How does a small protein hold on to a surface made largely of loops and studded with carboxylates? Burying a charged group costs hydration energy that a polar partner has to repay, while the nonpolar side chains in between call for a close fit. This is the problem posed by our site on the tryptophan synthase alpha chain of Salinispora arenicola.

The target sequence is: MSHIGVAFDKARAEGRAVLVGCMPAGFPTVEGSIAAMTAMVEAGVDVIEVEIPYSDPVMDGPVIQRASDIALAGGVRVADTLRIIEAVAATGVPVVTMTYWNPVEQYGVDAFARDLAAAGGTGLITPDLIPDEAQEWLAASDAHGLDRTFLVAPSSTDTRLEMTVEHCRGFVYATALMGVTGARTQASAAAPVLVSRVRGVTDLPVGVGLGTGTGAQASTVAGFADGVIVGSALIRCLLDAPSLPAGLTALRALSAELAAGVRTPAH

We start from this 80-residue minibinder: MKLSKEEIIKIVREKLKEVVLSYYKNEEEAERYLRKYGFNVDEYYIMSSDYGIIKIYPGEDYVRLIITKGDKVYLSYVDL

Computed backbone of the complex, before any changes:
């Protein structure tokens, strides 16, 4: 296990942001997803975000939705996701898991937290869980030493933003790419303001999900955020490739470009 | 101060493009979640939107939404 705070501390000491790379578990297959995540780590990704596939994840956009559909059609199960987490954690980088809440409830919240910790996962990003309804998760994450990452958004009121951040452990996920249709709106203008609001109430690192897909965009986000979270662009490397080896080649190249970008924060 | 129905609907309409959506198999499953957390599933406001029919379940400093679009059902929330 690598503590996610260690990754953020290291990046801060180096004058850069953490690069978080997202990939759905079981996309394109269980072994293909392990290969992809390993390739991302080798190319300079600091933290892997493993996404548990969920039907119709509309707010994540069409790329992530398609990749999740492929993983589900391939029969990925929660046990497969835990095996993937274990394999990637063995590389030595922190592995955080993103999941919608219903699958965790169906598994059993404490049982999932226990098995996640045993696999070497650091914690959960729970986009659709709010702290008001998270008592079971707060207890389970405390019992098993797991981080908790709730989302904050530009639409969060100041009162609710502070309450939400109080319950985070590890880092805060500031998102500017949420919506009923998954459409991107004024995300790039809103994100620095949101990060500033979060820093007013916590010393936790702030990661930003913004649809970043190039080293230049990563450099821009690194100028105001502690973490740059990239999903769709990395996933597209595999979706658009004629084969897994070609996709992994493209994925390594983009991961290296993004890693270079977070090392040159734009101010 | 308690917000009126009209004030809540206005806030939901303003924030709807930025809400987090959780897919549910059907409305009964989404209602089961809401009952678990103390919401009265028989007391809600209805509004129409480009994104579907929205049932708004009032809370003190946030509301829960069940959004139905075609055969798809989503659970969401809005800060007040």
């Amino acid at each position: 296990m690598s503590h996610i705070g260690v990754a953020f501390d290291k990046a801060r000491a180096e004058g850069r942001a953490v690069l978080v790379g997202c990939m759905p578990a079981g996309f394109p297959t269980v072994e293909g997803s392990i290969a992809a995540m390993t390739a991302m780590v080798e190319a300079g990704v600091d933290v892997i975000e493993v996404e548990i596939p969920y039907s119709d994840p509309v707010m994540d956009g069409p790329v992530i939705q398609r990749a999740s559909d492929i993983a589900l059609a391939g029969g990925v199960r929660v046990a497969d996701t835990l095996r993937i987490i274990e394999a990637v954690a063995a590389t030595g980088v922190p592995v955080v898991t993103m999941t919608y809440w219903n699958p965790v409830e169906q598994y059993g919240v404490d049982a999932f937290a226990r098995d996640l910790a045993a696999a070497g996962g650091t914690g959960l990003i729970t986009p659709d869980l709010i702290p008001d309804e998270a008592q079971e998760w707060l207890a389970a994450s405390d019992a098993h030493g797991l981080d908790r990452t709730f989302l904050v958004a530009p639409s969060s009121t100041d009162t609710r933003l502070e309450m939400t951040v109080e319950h985070c452990r590890g880092f805060v996920y500031a998102t500017a790419l949420m919506g009923v249709t998954g459409a991107r709106t004024q995300a790039s203008a809103a994100a620095p303001v949101l990060v500033s609001r979060v820093r007013g109430v916590t010393d936790l690192p702030v990661g930003v999900g913004l649809g970043t897909g190039t080293g230049a965009q990563a450099s821009t986000v690194a100028g105001f955020a502690d973490g740059v979270i990239v999903g769709s662009a990395l996933i597209r490397c595999l979706l658009d490739a004629p084969s897994l080896p070609a996709g992994l080649t493209a994925l390594r190249a983009l991961s290296a470009e993004l890693a270079a970008g977070v090392r040159t924060p734009a101010h | 101060m308690k917000l009126s129905k009209e004030e809540i609907i206005k806030i939901v309409r303003e924030k709807l493009k930025e809400v987090v959506l959780s897919y549910y198999k059907n409305e009964e499953e989404a209602e089961r979640y809401l009952r678990k957390y103390g919401f009265n599933v028989d007391e809600y406001y209805i509004m129409s939107s480009d994104y579907g029919i929205i049932k708004i379940y009032p809370g003190e400093d946030y509301v829960r939404l069940i959004i139905t679009k075609g055969d798809k059902v989503y659970l969401s929330y809005v800060d007040l």

All structures here are predicted, and every change in binding comes from a computational assessment of those structures, not from measurement. Each mutant is built on the best design so far, the working design, and compared with it. Changes are always made in the binder, and target residues are identified as such.

We begin with Y23P. Y23, in a binder loop, lies against the target's Y54, S55 and D56, and its backbone hydrogen bonds to Y54. Relative to the starting design, Y23P is predicted to strengthen the association, and it becomes the working design. Proline keeps the backbone bond and touches the target's Y54, D56 and Y100. Its ring restricts the backbone, so it may hold the loop in a shape that suits this aromatic patch.

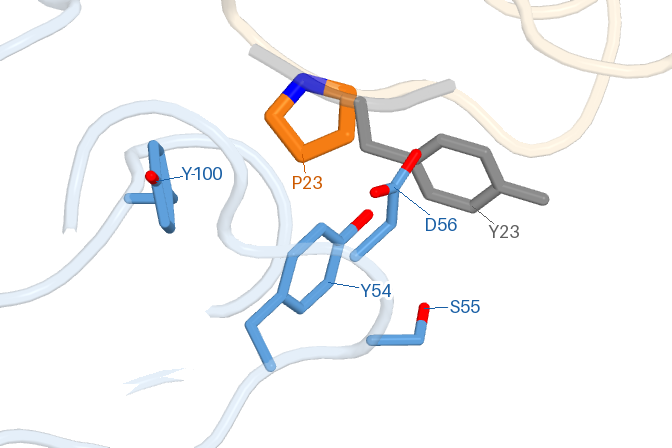
Y23P beside the target's Y54, S55, D56 and Y100, with the old side chain in gray, the new one in orange and target residues in blue. The close-ups each come from a single predicted structure, whose polar contacts are dashed; some don't hold up in repeat predictions, and the text doesn't count them.

Next is K17E, in the first helix, where K17 makes a backbone-to-backbone hydrogen bond with the target's V180. Predicted binding under K17E is preserved, and the working design stays as it is. The glutamate rests against the target's T181. Since reversing the charge matters so little, the lysine's charge probably contributes little here.

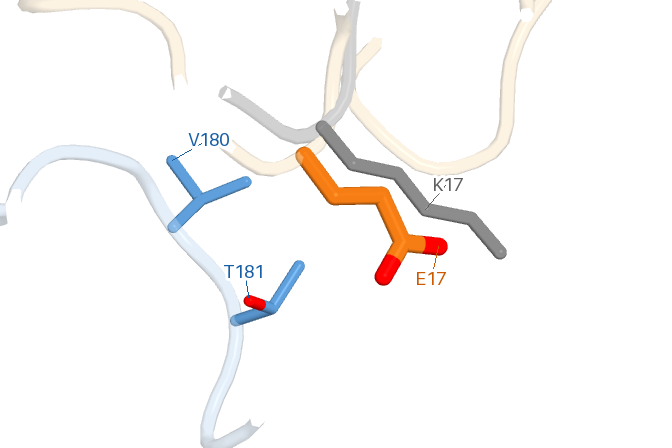
K17E with the target's V180 and T181.

In E18V/K36V, two charged residues become valines. E18, in the first helix, hydrogen bonds to the target's S155, and K36, in the second, forms salt bridges with the target's E105 and E136. This mutant is a weaker predicted binder and is dropped. V18 only grazes the target, and V36 has no lasting contact. Valine can replace neither polar interaction, though we cannot divide the cost between the two.

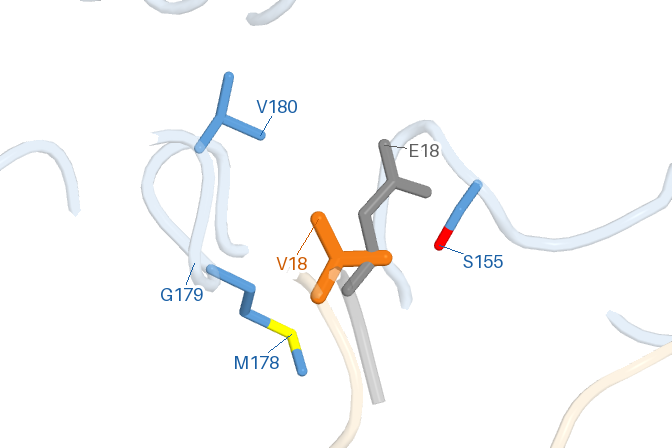
E18V near the target's S155, M178, G179 and V180.

Now we try L21E/Y24R, both in the loop that holds P23. L21 sits against the target's V58 and V180, while Y24 just brushes its N102. Binding drops in the model, so neither change is kept. R24 gains a salt bridge with the target's E105, but E21 retains only the V180 contact. Putting a carboxylate beside two valines plausibly costs more than the new ion pair returns.

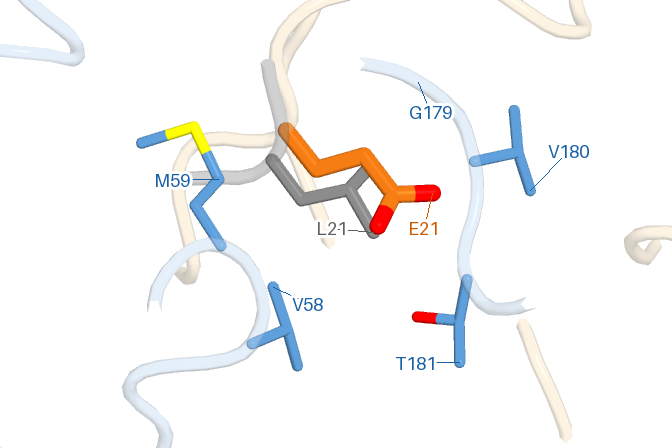
L21E among the target's V58, M59, G179, V180 and T181.

Consider I46E/Y51L. I46, on the first strand, has no persistent target contact, and the loop residue Y51 leans on the target's V180 and T181. The predicted interaction benefits, and both changes enter the working design. E46 stays clear of the target, while L51 touches V180 alone. Leucine may be the better match for that valine, but an indirect effect of E46 is also possible.

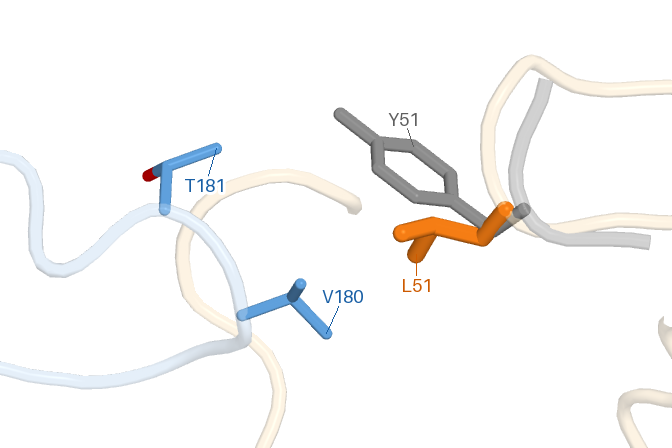
Y51L with the target's V180 and T181.

The next mutant is K17E/V20I/R64K. K17 now only skims the target's M178, G179 and T181. V20, in a loop, meets the target's P127, D128 and M178, and R64, on the third strand, pairs with its E133. Under these changes, computed binding is better, and we carry all three forward. I20 reaches the target's M59 as well, K64 keeps the salt bridge and adds close contact with E133, and E17 remains peripheral. K17E was neutral alone, which suggests a better fit at 20 or 64 without telling us which.

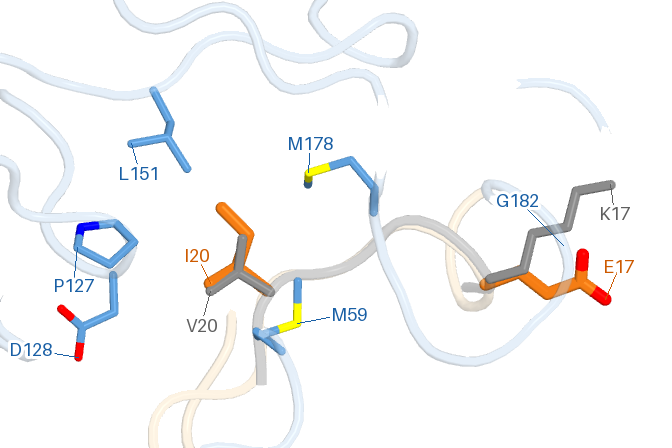
V20I and K17E with the target's M59, P127, D128, L151, M178 and G182.

In L21E/Y33F, the leucine being replaced lightly touches the target's V58, M59, Y100 and V180. Y33, in the second helix, lies against the target's E133 and hydrogen bonds to it. Relative to the working design, the pair weakens the predicted association and is discarded. F33 still touches E133 but has no hydroxyl to offer it, and E21 again brings charge into largely nonpolar surroundings. Both mutants containing L21E have fared worse, which casts suspicion on it, although each includes another change.

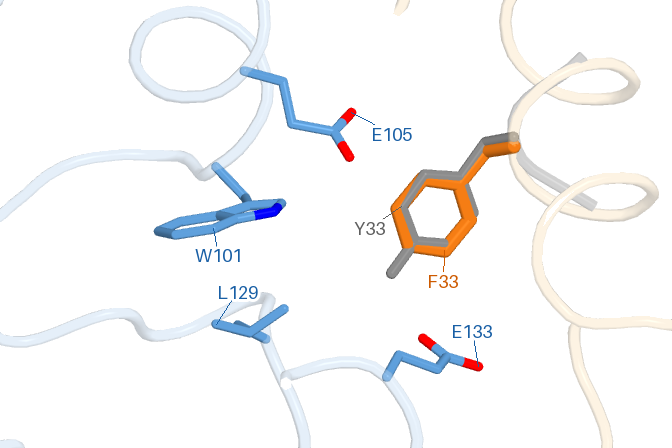
Y33F near the target's W101, E105, L129 and E133.

Y57F/G59K alters the binder's second strand and the loop after it, where neither residue is in regular contact with the target. Predicted binding is improved, and the pair joins the working design. The new side chains make no steady contact either. Elsewhere, the binder's K15 recovers a hydrogen bond to the backbone of the target's S155, while Y62 loses its contacts with the target's E133. These shifts do not clearly explain the gain.

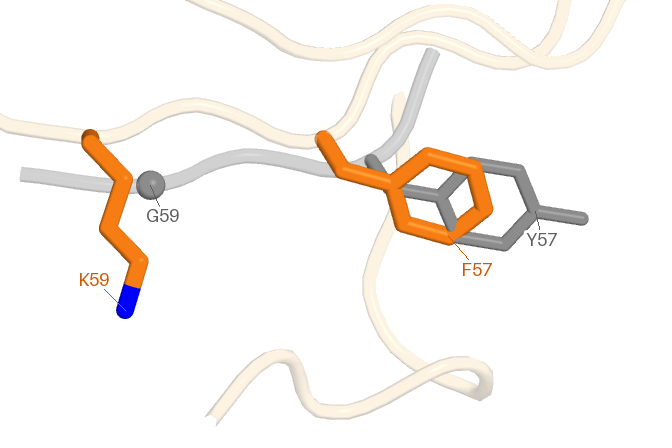
Y57F and G59K, with no target residue close enough to be drawn.

E29D/S76A changes one residue in the second helix and one on the fourth strand, neither with a stable target contact. The mutant is a comparable binder in the model and is not adopted. D29 and A76 also stay out of the interface, so these modest substitutions presumably have little to disturb.

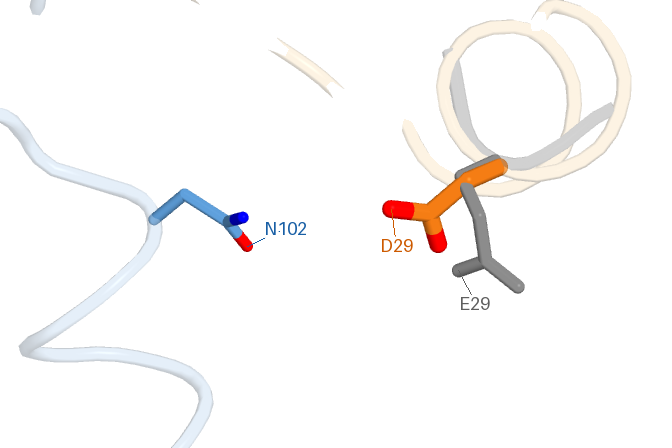
E29D with the target's N102.

We then try Y77F, on the fourth strand, where Y77 rests on the target's I130. Modelled binding holds steady, and the working design keeps its tyrosine. F77 makes the same contact, which suggests that the ring does the work and the hydroxyl is dispensable.

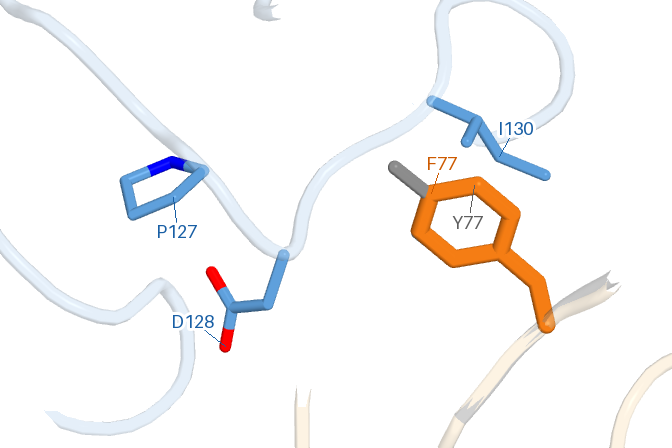
Y77F beside the target's P127, D128 and I130.

S22N/K64Q involves two partners of target carboxylates: the loop residue S22 hydrogen bonds to D128, and K64 forms its salt bridge with E133. The predicted interaction suffers badly, and the mutant is set aside. N22 still bonds to D128 and also presses on the target's Y100, while Q64 holds E133 through a neutral hydrogen bond. Crowding at 22 and loss of charge at 64 are both candidate causes, and this mutant alone cannot separate them.

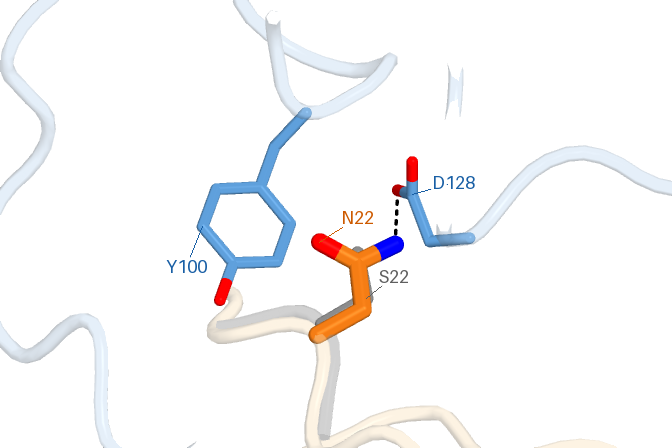
S22N with the target's Y100 and D128.

Next comes Y74F/L80E. Y74, on the fourth strand, hydrogen bonds to the target's D56 and lies against both D56 and V58. The terminal L80 hardly touches the target's T157. Under this pair, predicted binding is worse, so we keep neither change. F74 retains only V58, and although E80 remains at the margin, its neighbor D79 loses a salt bridge with the target's R160. The missing hydroxyl and the lost ion pair could each contribute.

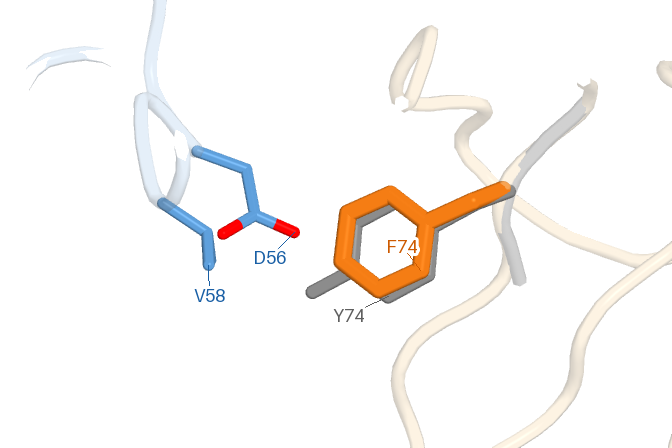
Y74F with the target's D56 and V58.

In I20V/K64Q, we replace the isoleucine that contacts the target's M59, P127 and D128, along with the lysine paired with its E133. The pair does not alter the predicted association, and the working design stands. V20 gives up M59, Q64 hydrogen bonds to E133, and the binder's Y62 gains a bond to E133 too. Since K64Q is tolerated here, S22N becomes the likelier source of the earlier large loss, perhaps because asparagine is too bulky for that spot. This remains an inference, as S22N is not tested alone.

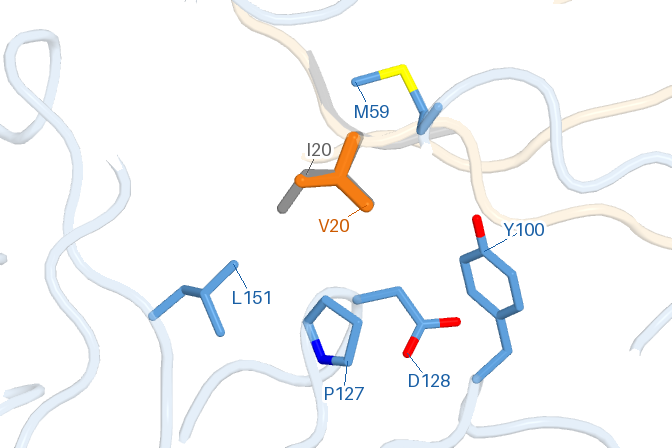
I20V among the target's M59, Y100, P127, D128 and L151.

E17H/E18L/L80M makes three changes. In the working design, E17 has a backbone hydrogen bond with the target's V180 and touches its T181, E18 bonds to its S155 and touches M178, and L80 grazes its T157. Computed binding is preserved, and the changes are not carried forward. H17 and M80 make only glancing contact, while L18 loses the hydrogen bonds but still fits against S155 and M178. Position 18 may therefore need reach more than polarity. The earlier E18V/K36V loss could reflect valine's shortness, the missing lysine, or both.

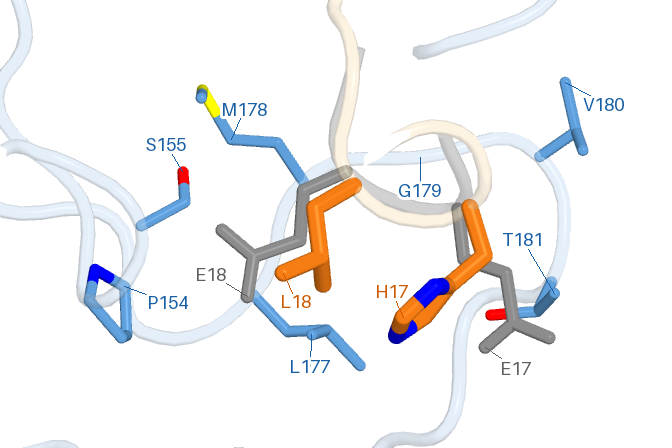
E18L and E17H with the target's P154, S155, L177, M178, G179, V180 and T181.

Y62A removes a third-strand ring that spans the target's I130, D132 and R160. The alanine mutant is predicted to bind more weakly, so Y62 stays. A62 touches only R160. With just one change, we can assign the loss to this position, most likely to the surface that the ring covered.

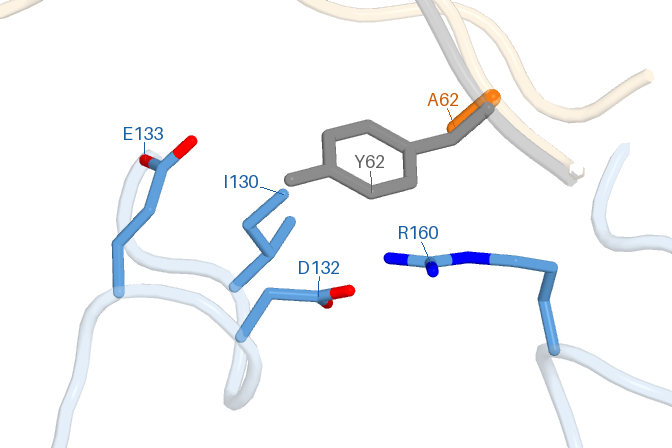
Y62A near the target's I130, D132, E133 and R160.

We also try K72N/L80M. K72, on the fourth strand, forms a salt bridge with the target's D56, and L80 sits at the edge of its T157. Binding holds steady in the model, and the working design is unchanged. N72 scarcely reaches D56, M80 stays marginal, and the binder's Y74 loses its hydrogen bond to D56. These polar contacts thus appear expendable, which cautions against blaming the Y74F/L80E result on that hydrogen bond alone.

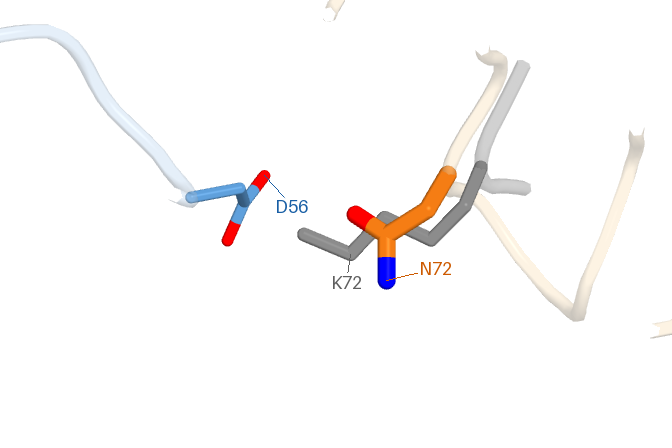
K72N with the target's D56.

The best design overall carries K17E/V20I/Y23P/I46E/Y51L/Y57F/G59K/R64K and is predicted to bind far better than the start, with a confidently modelled interface.

Its sequence is: MKLSKEEIIKIVREKLEEVILSPYKNEEEAERYLRKYGFNVDEYYEMSSDLGIIKIFPKEDYVKLIITKGDKVYLSYVDL

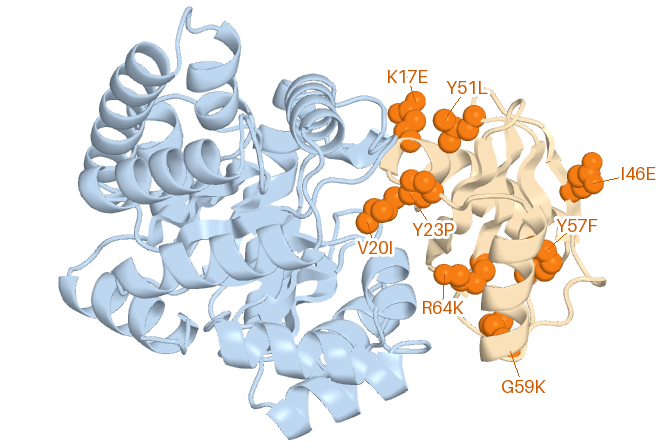
The final complex, with the target in pale blue, the binder in pale orange and the side chains that differ from the start as orange spheres.

What does this target want from a binder? The predictions favor a close-fitting loop at positions 20 to 23: isoleucine or valine at 20, leucine at 21 beside the target's V58, a small serine at 22 for its D128, and proline at 23 against its Y54 and Y100. They also favor a large side chain such as tyrosine at 62 and accept either tyrosine or phenylalanine at 77, both over the target's I130. Proline at 23 and tyrosine at 62 have the clearest support, since each rests on a single change.

Evidence from combined changes favors leucine at 51 against the target's V180, tyrosine at 33 and lysine at 36 facing its E105, E133 and E136, and tyrosine at 74 over its D56 and V58. Position 64 appears to need a hydrogen-bond donor for E133, though not necessarily a charged one, and positions 17 and 72 are forgiving. The predictions argue against alanine at 62 and, less directly, against glutamate at 21, asparagine at 22 and valines at both 18 and 36. Even on this acidic surface, they seem to reward a good fit more consistently than a salt bridge.